User: The target is the phosphocarrier protein NPr from Enterobacterales, possibly just one domain of it, and the binder is a nanobody, numbered sequentially along its chain. What is the site like?

Target: MIKETLTLNNKTGLHARPASAIAKIVGKCQSKVEFISRDKVIKGKSVIGLMTAGITGGAKVEVICEGTDEEAVFLEIKALFNAGFGEE

Starting nanobody: QVQLQESGGGSVQAGGSLKLSCAASGRISSILIMGWFRQAPGQDREFVATISDDGDTNYADSVKGRFTISRDNAKNTGYLQMNSLKPEDTAVYYCAADIKLRGSSLPEEAYWGQGTQVTVSS

This is the structural model for those sequences.
């Protein structure tokens, strides 16, 4: 199980495009991926759930990955966060 | 193909109630989350409520205690009971859902309805 805090580096936060990018990665992996924001657990494969998380630019978010590919999927998610989802 | 059809919108006086429905149709394998968003003129679309396939609910603070979301998985239909309505609740209400298509290896995708108007007069 991986449990790590990531910082959202884009200015616009977790809108439909970043949420879709995350959900696509999570939907194809074997691991269970969840996000924790403001004490609420958000399913990582849910575009709608991710958009409702209220995660703004600069926010810290906890990511939990558990499964056979947990390290690979975490690294993909971390790369998206660090790159700001290709947004400024 | 998937379609989300909202119904139940309309006009009410402040303090009144409305119940919105969202029927999902098409080649649906499962619906992970159903939810409602709303948009008033000149405003960004805002989150109202969601319900997951295991029954977990989330509500925007502005509607907690007044709105109740539910779903009927056998009918692929979600509901939003709106009580104690205020003029500030006036908006177009959009249904949204994360849906996995039947026979697809692709992950769930988000689908949106066309919206239904809710007007609350003082």
């Amino acid at each position: 199980m991986i449990k790590e805090t990531l910082t959202l580096n884009n200015k616009t936060g977790l809108h439909a495009r970043p949420a879709s990018a995350i959900a696509k990665i999570v939907g194809k992996c074997q691991s269970k991926v969840e996000f924790i924001s403001r004490d609420k657990v958000i399913k990582g494969k849910s575009v709608i759930g991710l958009m409702t998380a209220g995660i703004t630019g600069g926010a810290k978010v906890e990511v939990i990955c558990e499964g056979t590919d947990e390290e690979a999927v975490f690294l993909e998610i971390k790369a998206l966060f660090n790159a700001g989802f290709g947004e400024e | 193909q998937v379609q989300l059809q909202e119904s139940g919108g309309g006009s009410v006086q402040a303090g009144g109630s409305l119940k919105l429905s969202c029927a999902a149709s098409g080649r649906i394998s499962s619906i992970l989350i159903m939810g409602w968003f709303r948009q008033a003129p000149g405003q960004d679309r805002e989150f109202v409520a969601t319900i997951s396939d295991d029954g977990d609910t989330n509500y925007a603070d502005s509607v907690k205690g007044r709105f109740t979301i539910s779903r009927d998985n056998a009918k692929n239909t979600g509901y939003l009971q709106m009580n104690s309505l205020k003029p500030e609740d006036t908006a177009v209400y959009y249904c949204a859902a994360d849906i996995k298509l039947r026979g697809s290896s692709l992950p769930e995708e988000a689908y949106w309805g066309q919206g239904t108007q809710v007007t609350v007069s003082s």

Expert: On NPr, strand residues Lys40 and Lys43 lead into a loop carrying Lys45 and Ser46. A largely nonpolar helical stretch follows, from Val47 to Thr52, and Lys24, Gly27 and Lys28 lie on another helix. All structures and outcomes here come from computation, not experiment.

User: What does the nanobody edit N58S do?

Expert: Predicted stability is essentially unchanged, so the starting design remains the incumbent, the best so far. In CDR2, serine hydrogen-bonds to target Lys40 just as asparagine does.

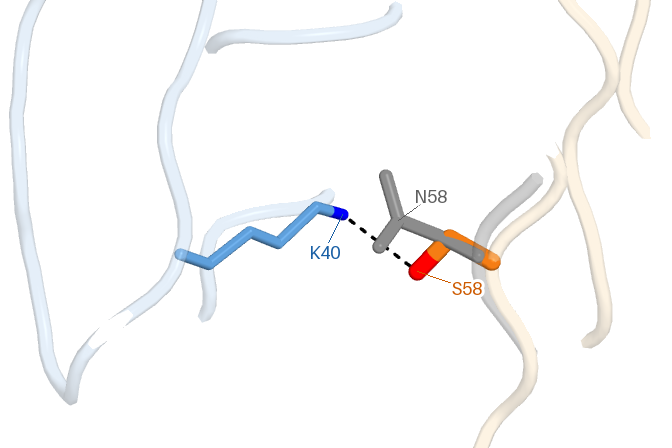
N58S beside target Lys40, with the old side chain gray, the new one orange and target residues blue. These views use one predicted model apiece and draw its polar contacts as dashes; the text counts only contacts that most of the models share.

User: And L32D+E108T?

Expert: The pair is predicted to destabilize the complex greatly, and no reliable pose emerges. In the incumbent, CDR1's Leu32 rests against target Lys45 and Ser46, while CDR3's Glu108 forms a salt bridge with Lys45. Either loss could be responsible.

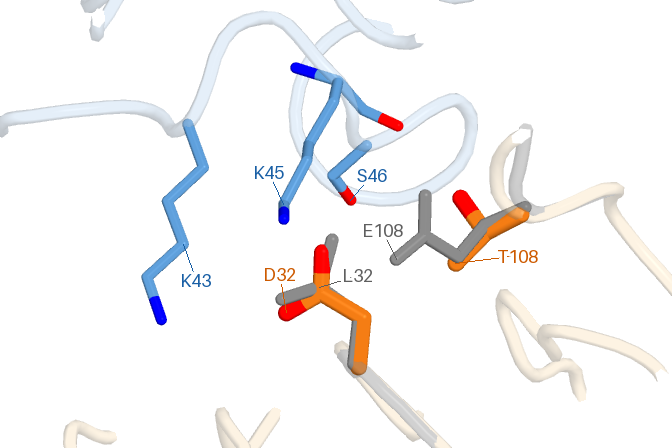
L32D+E108T laid onto the earlier pose, near target Lys43, Lys45 and Ser46.

User: What about I33T?

Expert: It is expected to help and becomes the incumbent. In CDR1, isoleucine only packs against target Ser46 and Ile48. Threonine keeps the Ile48 contact and hydrogen-bonds to Ser46, so its hydroxyl and methyl probably suit this boundary between polar and nonpolar surface.

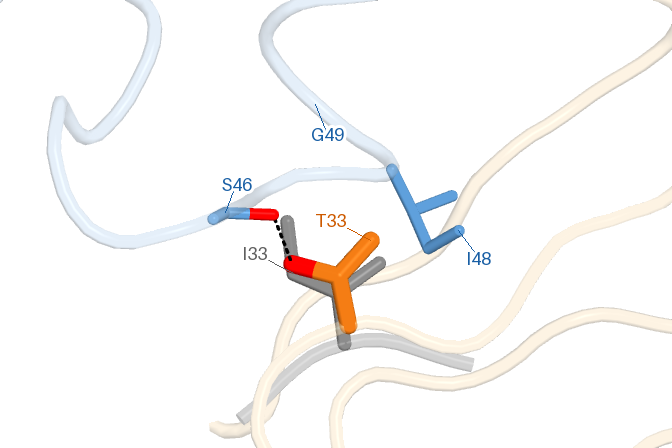
I33T with target Ser46, Ile48 and Gly49.

User: How does D98Q fare?

Expert: It is expected to hurt badly, leaving no dependable pose. Asp98 in CDR3 hydrogen-bonds to target Ser46 and the backbone of Val47 and Ile48. A short carboxylate suits the exposed backbone amides at a helix's start, and the longer, neutral glutamine probably cannot substitute.

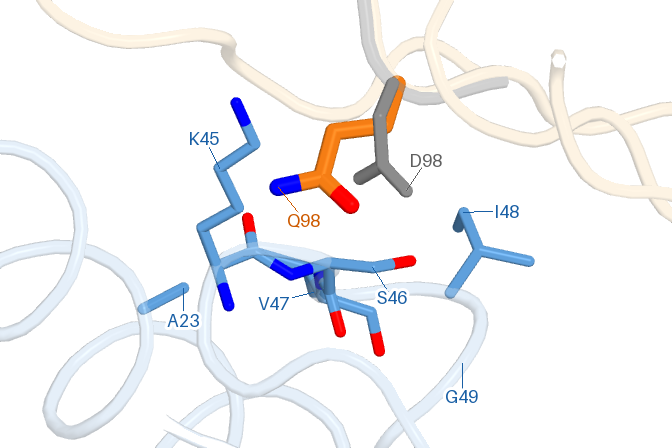
D98Q laid onto the earlier pose, near target Ser46, Val47 and Ile48.

User: What happens with A110L?

Expert: This edit is predicted to stabilize the complex and is carried forward. Alanine in CDR3 touches only target Val47, whereas leucine also reaches Ile48, probably covering the nonpolar patch better. Elsewhere, nanobody Phe37 and Thr50 gain packing, though Trp112 loses contact with target Met51.

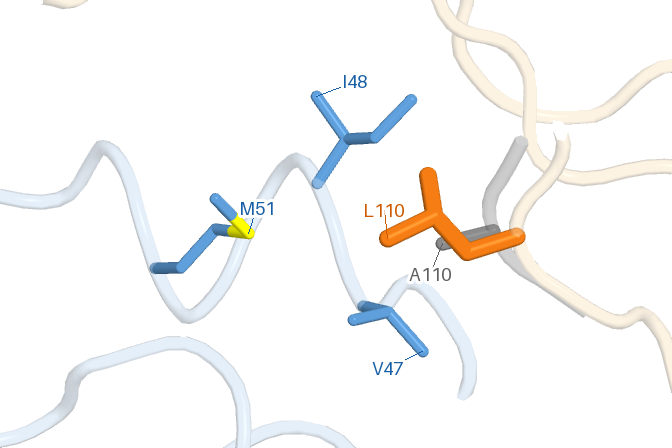
A110L with target Val47, Ile48 and Met51.

User: And D98Y?

Expert: A large destabilization is predicted. No trustworthy pose results, and the bulky ring probably cannot reproduce aspartate's hydrogen bonds to target Ser46 and the neighboring backbone.

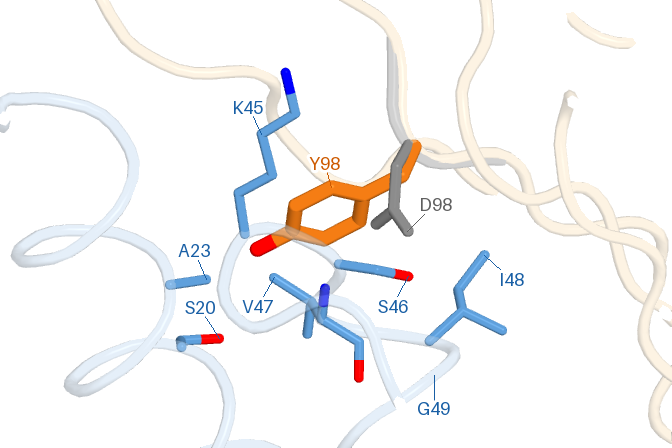
D98Y laid onto the earlier pose, near target Ser46, Val47 and Ile48.

User: What does T33S do?

Expert: It is expected to hurt. Serine keeps both the hydrogen bond to target Ser46 and contact with Ile48, but nanobody Phe37 loses its packing on Ile48. Threonine's methyl may make for a snugger fit.

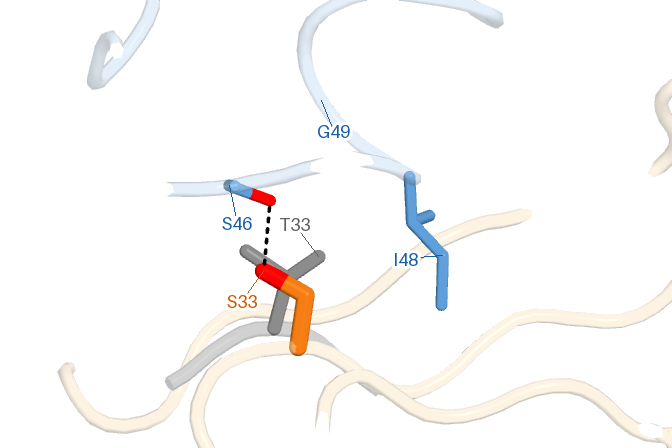
T33S with target Ser46, Ile48 and Gly49.

User: How about L32Q+E108D?

Expert: Together they are predicted to destabilize the complex sharply. Gln32 only grazes target Lys43, Lys45 and Ser46, where leucine packs, and the shorter Asp108 loses the salt bridge to Lys45. Keeping the charge apparently does not preserve that contact, though the edits' effects cannot be separated.

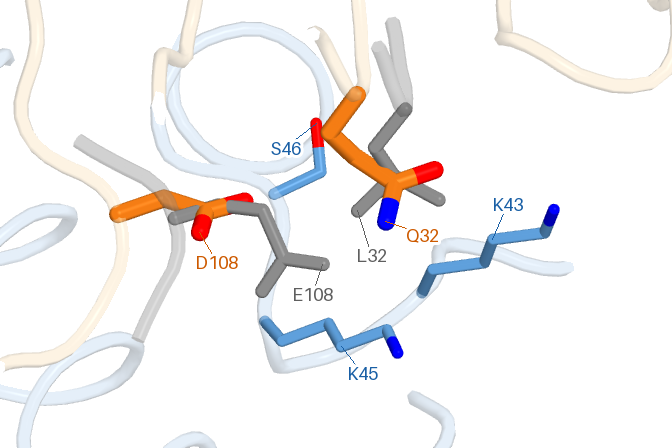
L32Q+E108D with target Lys43, Lys45 and Ser46.

User: And D98L?

Expert: This is expected to hurt severely, and the pose becomes uncertain. Leucine is near aspartate in shape but cannot accept hydrogen bonds from target Ser46 or the helix backbone, suggesting that shape alone is insufficient.

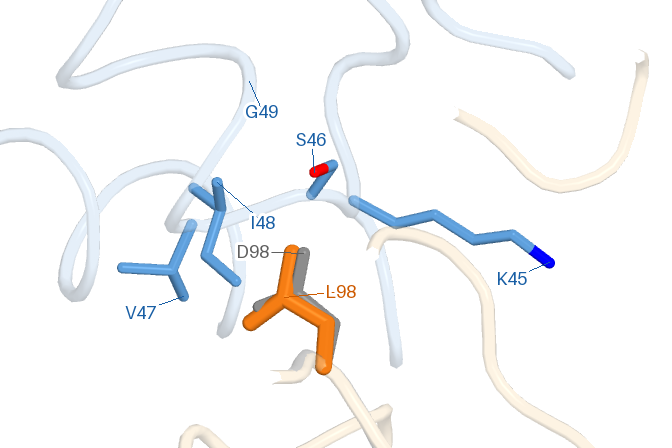
D98L laid onto the earlier pose, near target Ser46, Val47 and Ile48.

User: What comes of D54E+D98G?

Expert: The design is predicted to destabilize the complex markedly, with no reliable pose. Glutamate lengthens a CDR2 side chain that pairs with target Lys43, while glycine removes Asp98's carboxylate. Earlier results make the latter the likelier cause, but neither is isolated.

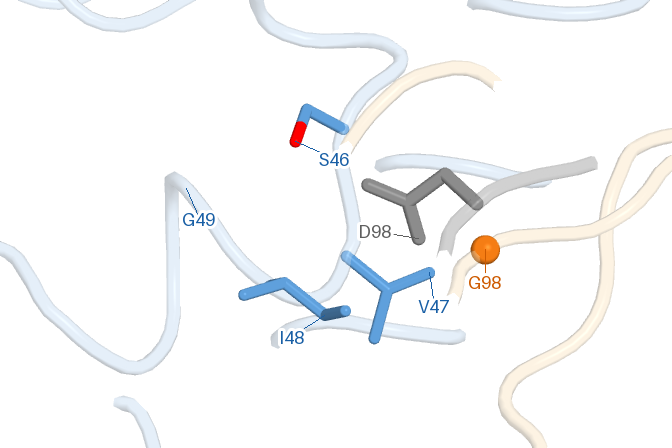
D98G with target Ser46, Val47, Ile48 and Gly49.

User: And T33D+N58D?

Expert: These are expected to hurt. Asp33 retains threonine's contacts with target Ser46 and Ile48. Asp58 turns the hydrogen bond to target Lys40 into a salt bridge but loses one to Thr52's backbone, and nanobody Phe37 leaves Ile48. Placing a charge against nonpolar Ile48 may contribute.

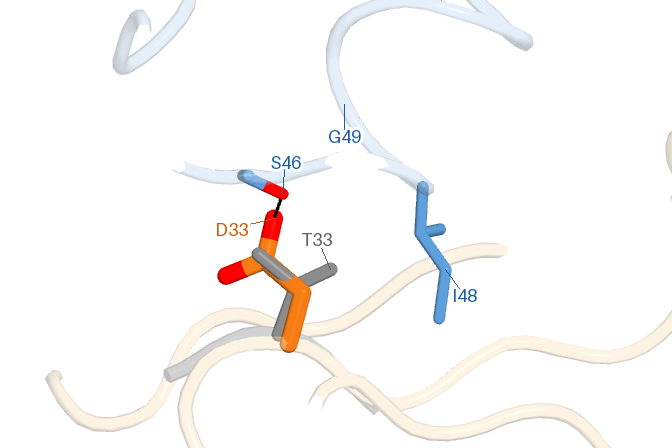
T33D with target Ser46, Ile48 and Gly49.

User: What about D53L?

Expert: Destabilization is predicted. Asp53 in CDR2 forms a salt bridge with target Lys43, while leucine finds no lasting partner. Nanobody Trp112 regains target Met51, apparently without making up the loss.

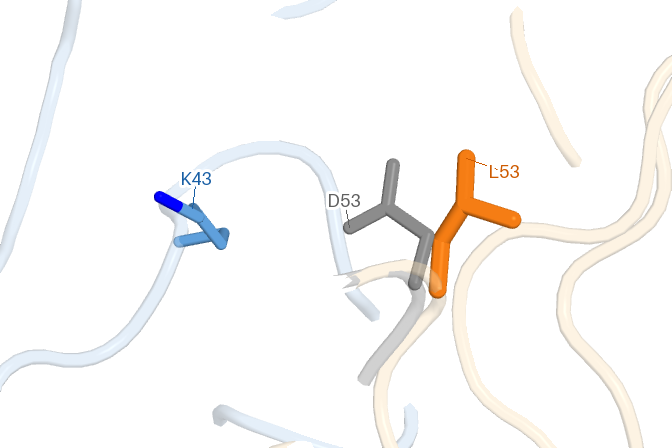
D53L beside target Lys43.

User: How does T33I+D54W fare?

Expert: It is expected to hurt greatly, and no credible pose remains. The edits remove the hydroxyl that bonds to target Ser46 and an acid that pairs with Lys43. The starting design accommodates Ile33, which casts suspicion on Trp54 without isolating it.

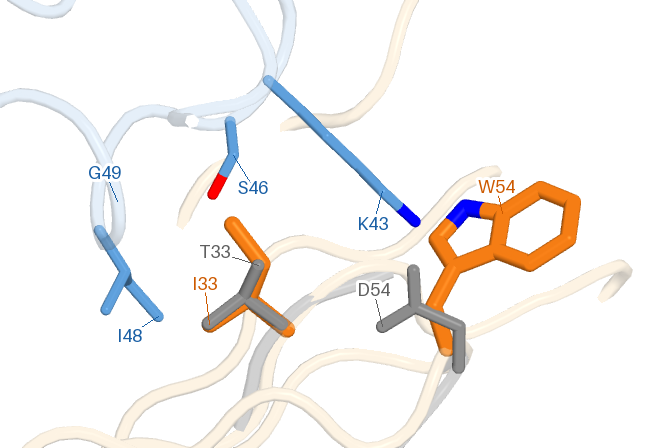
T33I+D54W laid onto the earlier pose, near target Lys43, Ser46 and Ile48.

User: And L101T?

Expert: No real change is predicted, and the incumbent stays. Neither side chain at this CDR3 position makes steady contact with NPr.

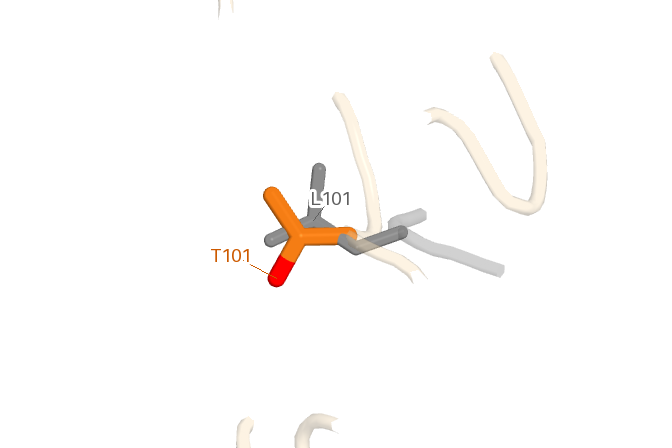
L101T, with no target residue close enough to draw.

User: What does T50R+S52D do?

Expert: The pair is predicted to stabilize the complex, giving a new incumbent. In CDR2, Thr50 packs against target Ile48 and Thr52, while arginine lies along Ile48 and Gly49 and hydrogen-bonds to Thr52's side chain and backbone. Asp52 forms a salt bridge with target Lys43, which serine only brushes. Either gain may offset nanobody Asn58's lost hydrogen bonds.

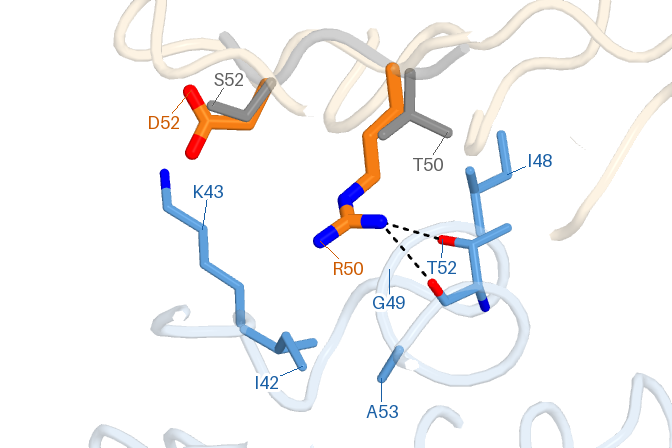
T50R+S52D with target Lys43, Ile48, Gly49 and Thr52.

User: And P107W+E108F?

Expert: They are expected to help, and both join the incumbent. In CDR3, proline touches target Gly27 and Lys28, whereas tryptophan lies against Lys24 and Lys28. Phe108 trades the salt bridge with target Lys45 for packing. Aromatic rings can cover lysine's hydrocarbon stem, which may explain the joint gain.

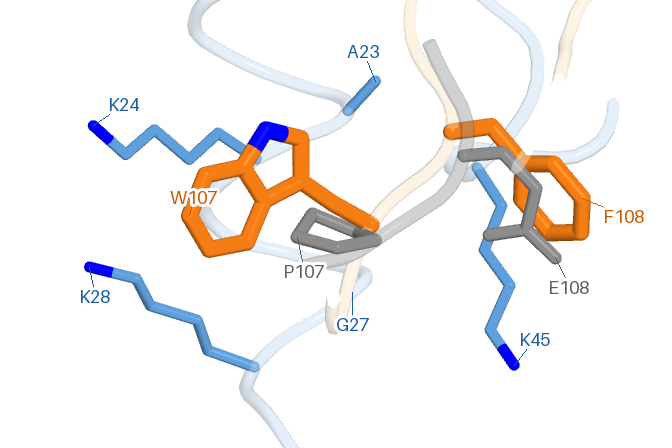
P107W+E108F with target Lys24, Gly27, Lys28 and Lys45.

User: How about R50K+D98L?

Expert: A large loss of stability is predicted, with no dependable pose. Lysine may not match arginine's hydrogen bonds to target Thr52, but D98L is already very damaging alone, so this says little about Lys50.

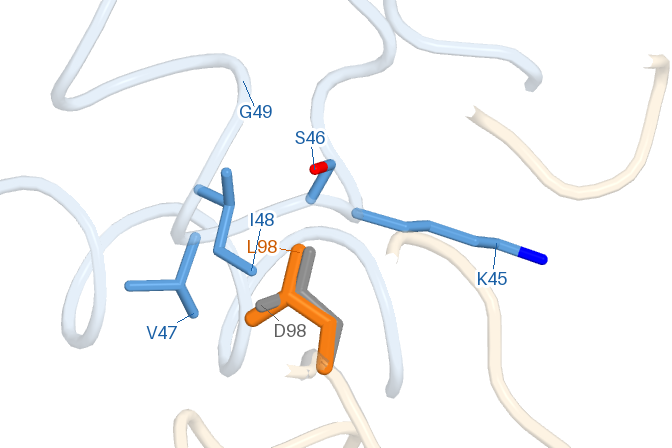
D98L laid onto the earlier pose, near target Ser46, Val47 and Ile48.

User: And W107D+F108W?

Expert: This design is expected to hurt badly. Asp107 touches only target Gly27, giving up Lys24 and Lys28 despite its complementary charge. Trp108 still rests on target Lys45, while nanobody Asp52 loses its salt bridge to Lys43. The lost ring at 107 is a plausible cause, but is not isolated.

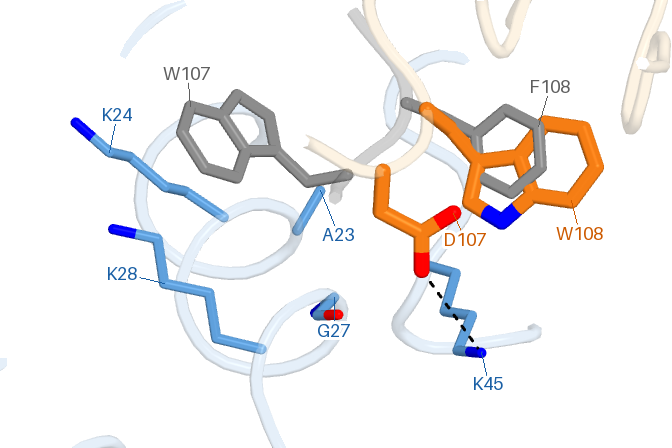
W107D+F108W with target Lys24, Gly27, Lys28 and Lys45.

User: What happens with L106D?

Expert: Predicted stability stays about level, so the incumbent stands. Leucine and aspartate at this CDR3 position both merely skim target Gly27.

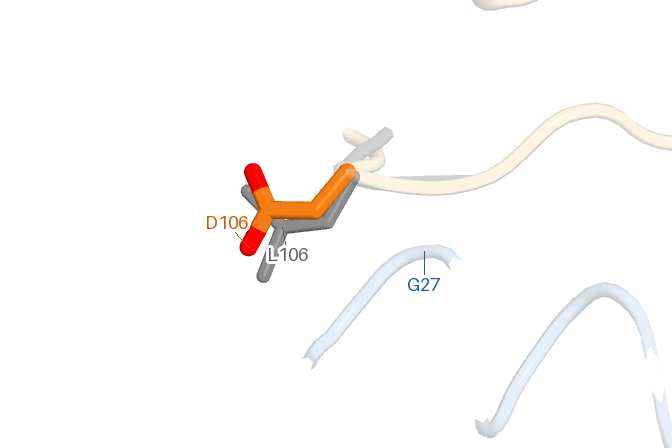
L106D beside target Gly27.

User: Which design is best overall?

Expert: The one carrying I33T+T50R+S52D+P107W+E108F+A110L. It is predicted to form a far more stable complex than the start, with a confidently modelled interface.

Its sequence: QVQLQESGGGSVQAGGSLKLSCAASGRISSILTMGWFRQAPGQDREFVARIDDDGDTNYADSVKGRFTISRDNAKNTGYLQMNSLKPEDTAVYYCAADIKLRGSSLWFELYWGQGTQVTVSS

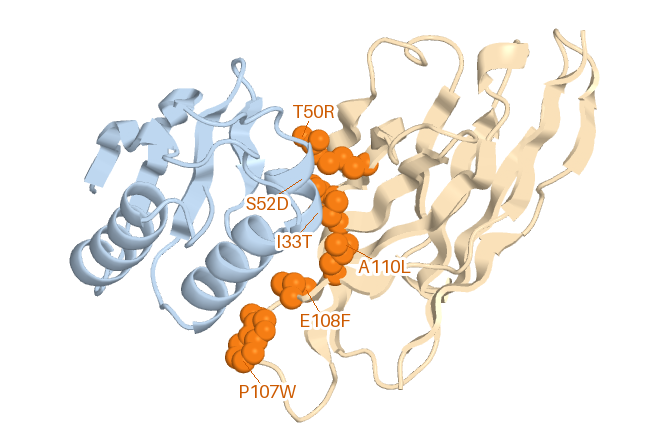
The whole final complex, with the target pale blue, the nanobody pale orange and side chains that differ from the start as orange spheres.

User: So what does this target want from a binder?

Expert: The predictions favor aspartate at nanobody position 98, bonded to target Ser46 and the backbone of Val47 and Ile48. They also favor threonine at 33, spanning Ser46 and Ile48, and leucine at 110, covering Val47, Ile48 and Met51. Framework Phe37, Phe47 and Trp112 add packing around target Met51 and Thr52, though they go unvaried.

In CDR2, the favored arrangement has acids at 52, 53 and 54 facing target Lys43, with Arg50 reaching Thr52. Target Lys24, Lys28 and Lys45 instead take packing partners: Trp107, Phe108 and Leu32. Of these positions, 32, 50, 52, 54, 107 and 108 change only in paired edits, so their individual worth is less certain.

The predictions argue against replacing Asp98, shrinking Thr33 to serine, swapping Asp53 for leucine, or assuming that every target lysine needs an acid.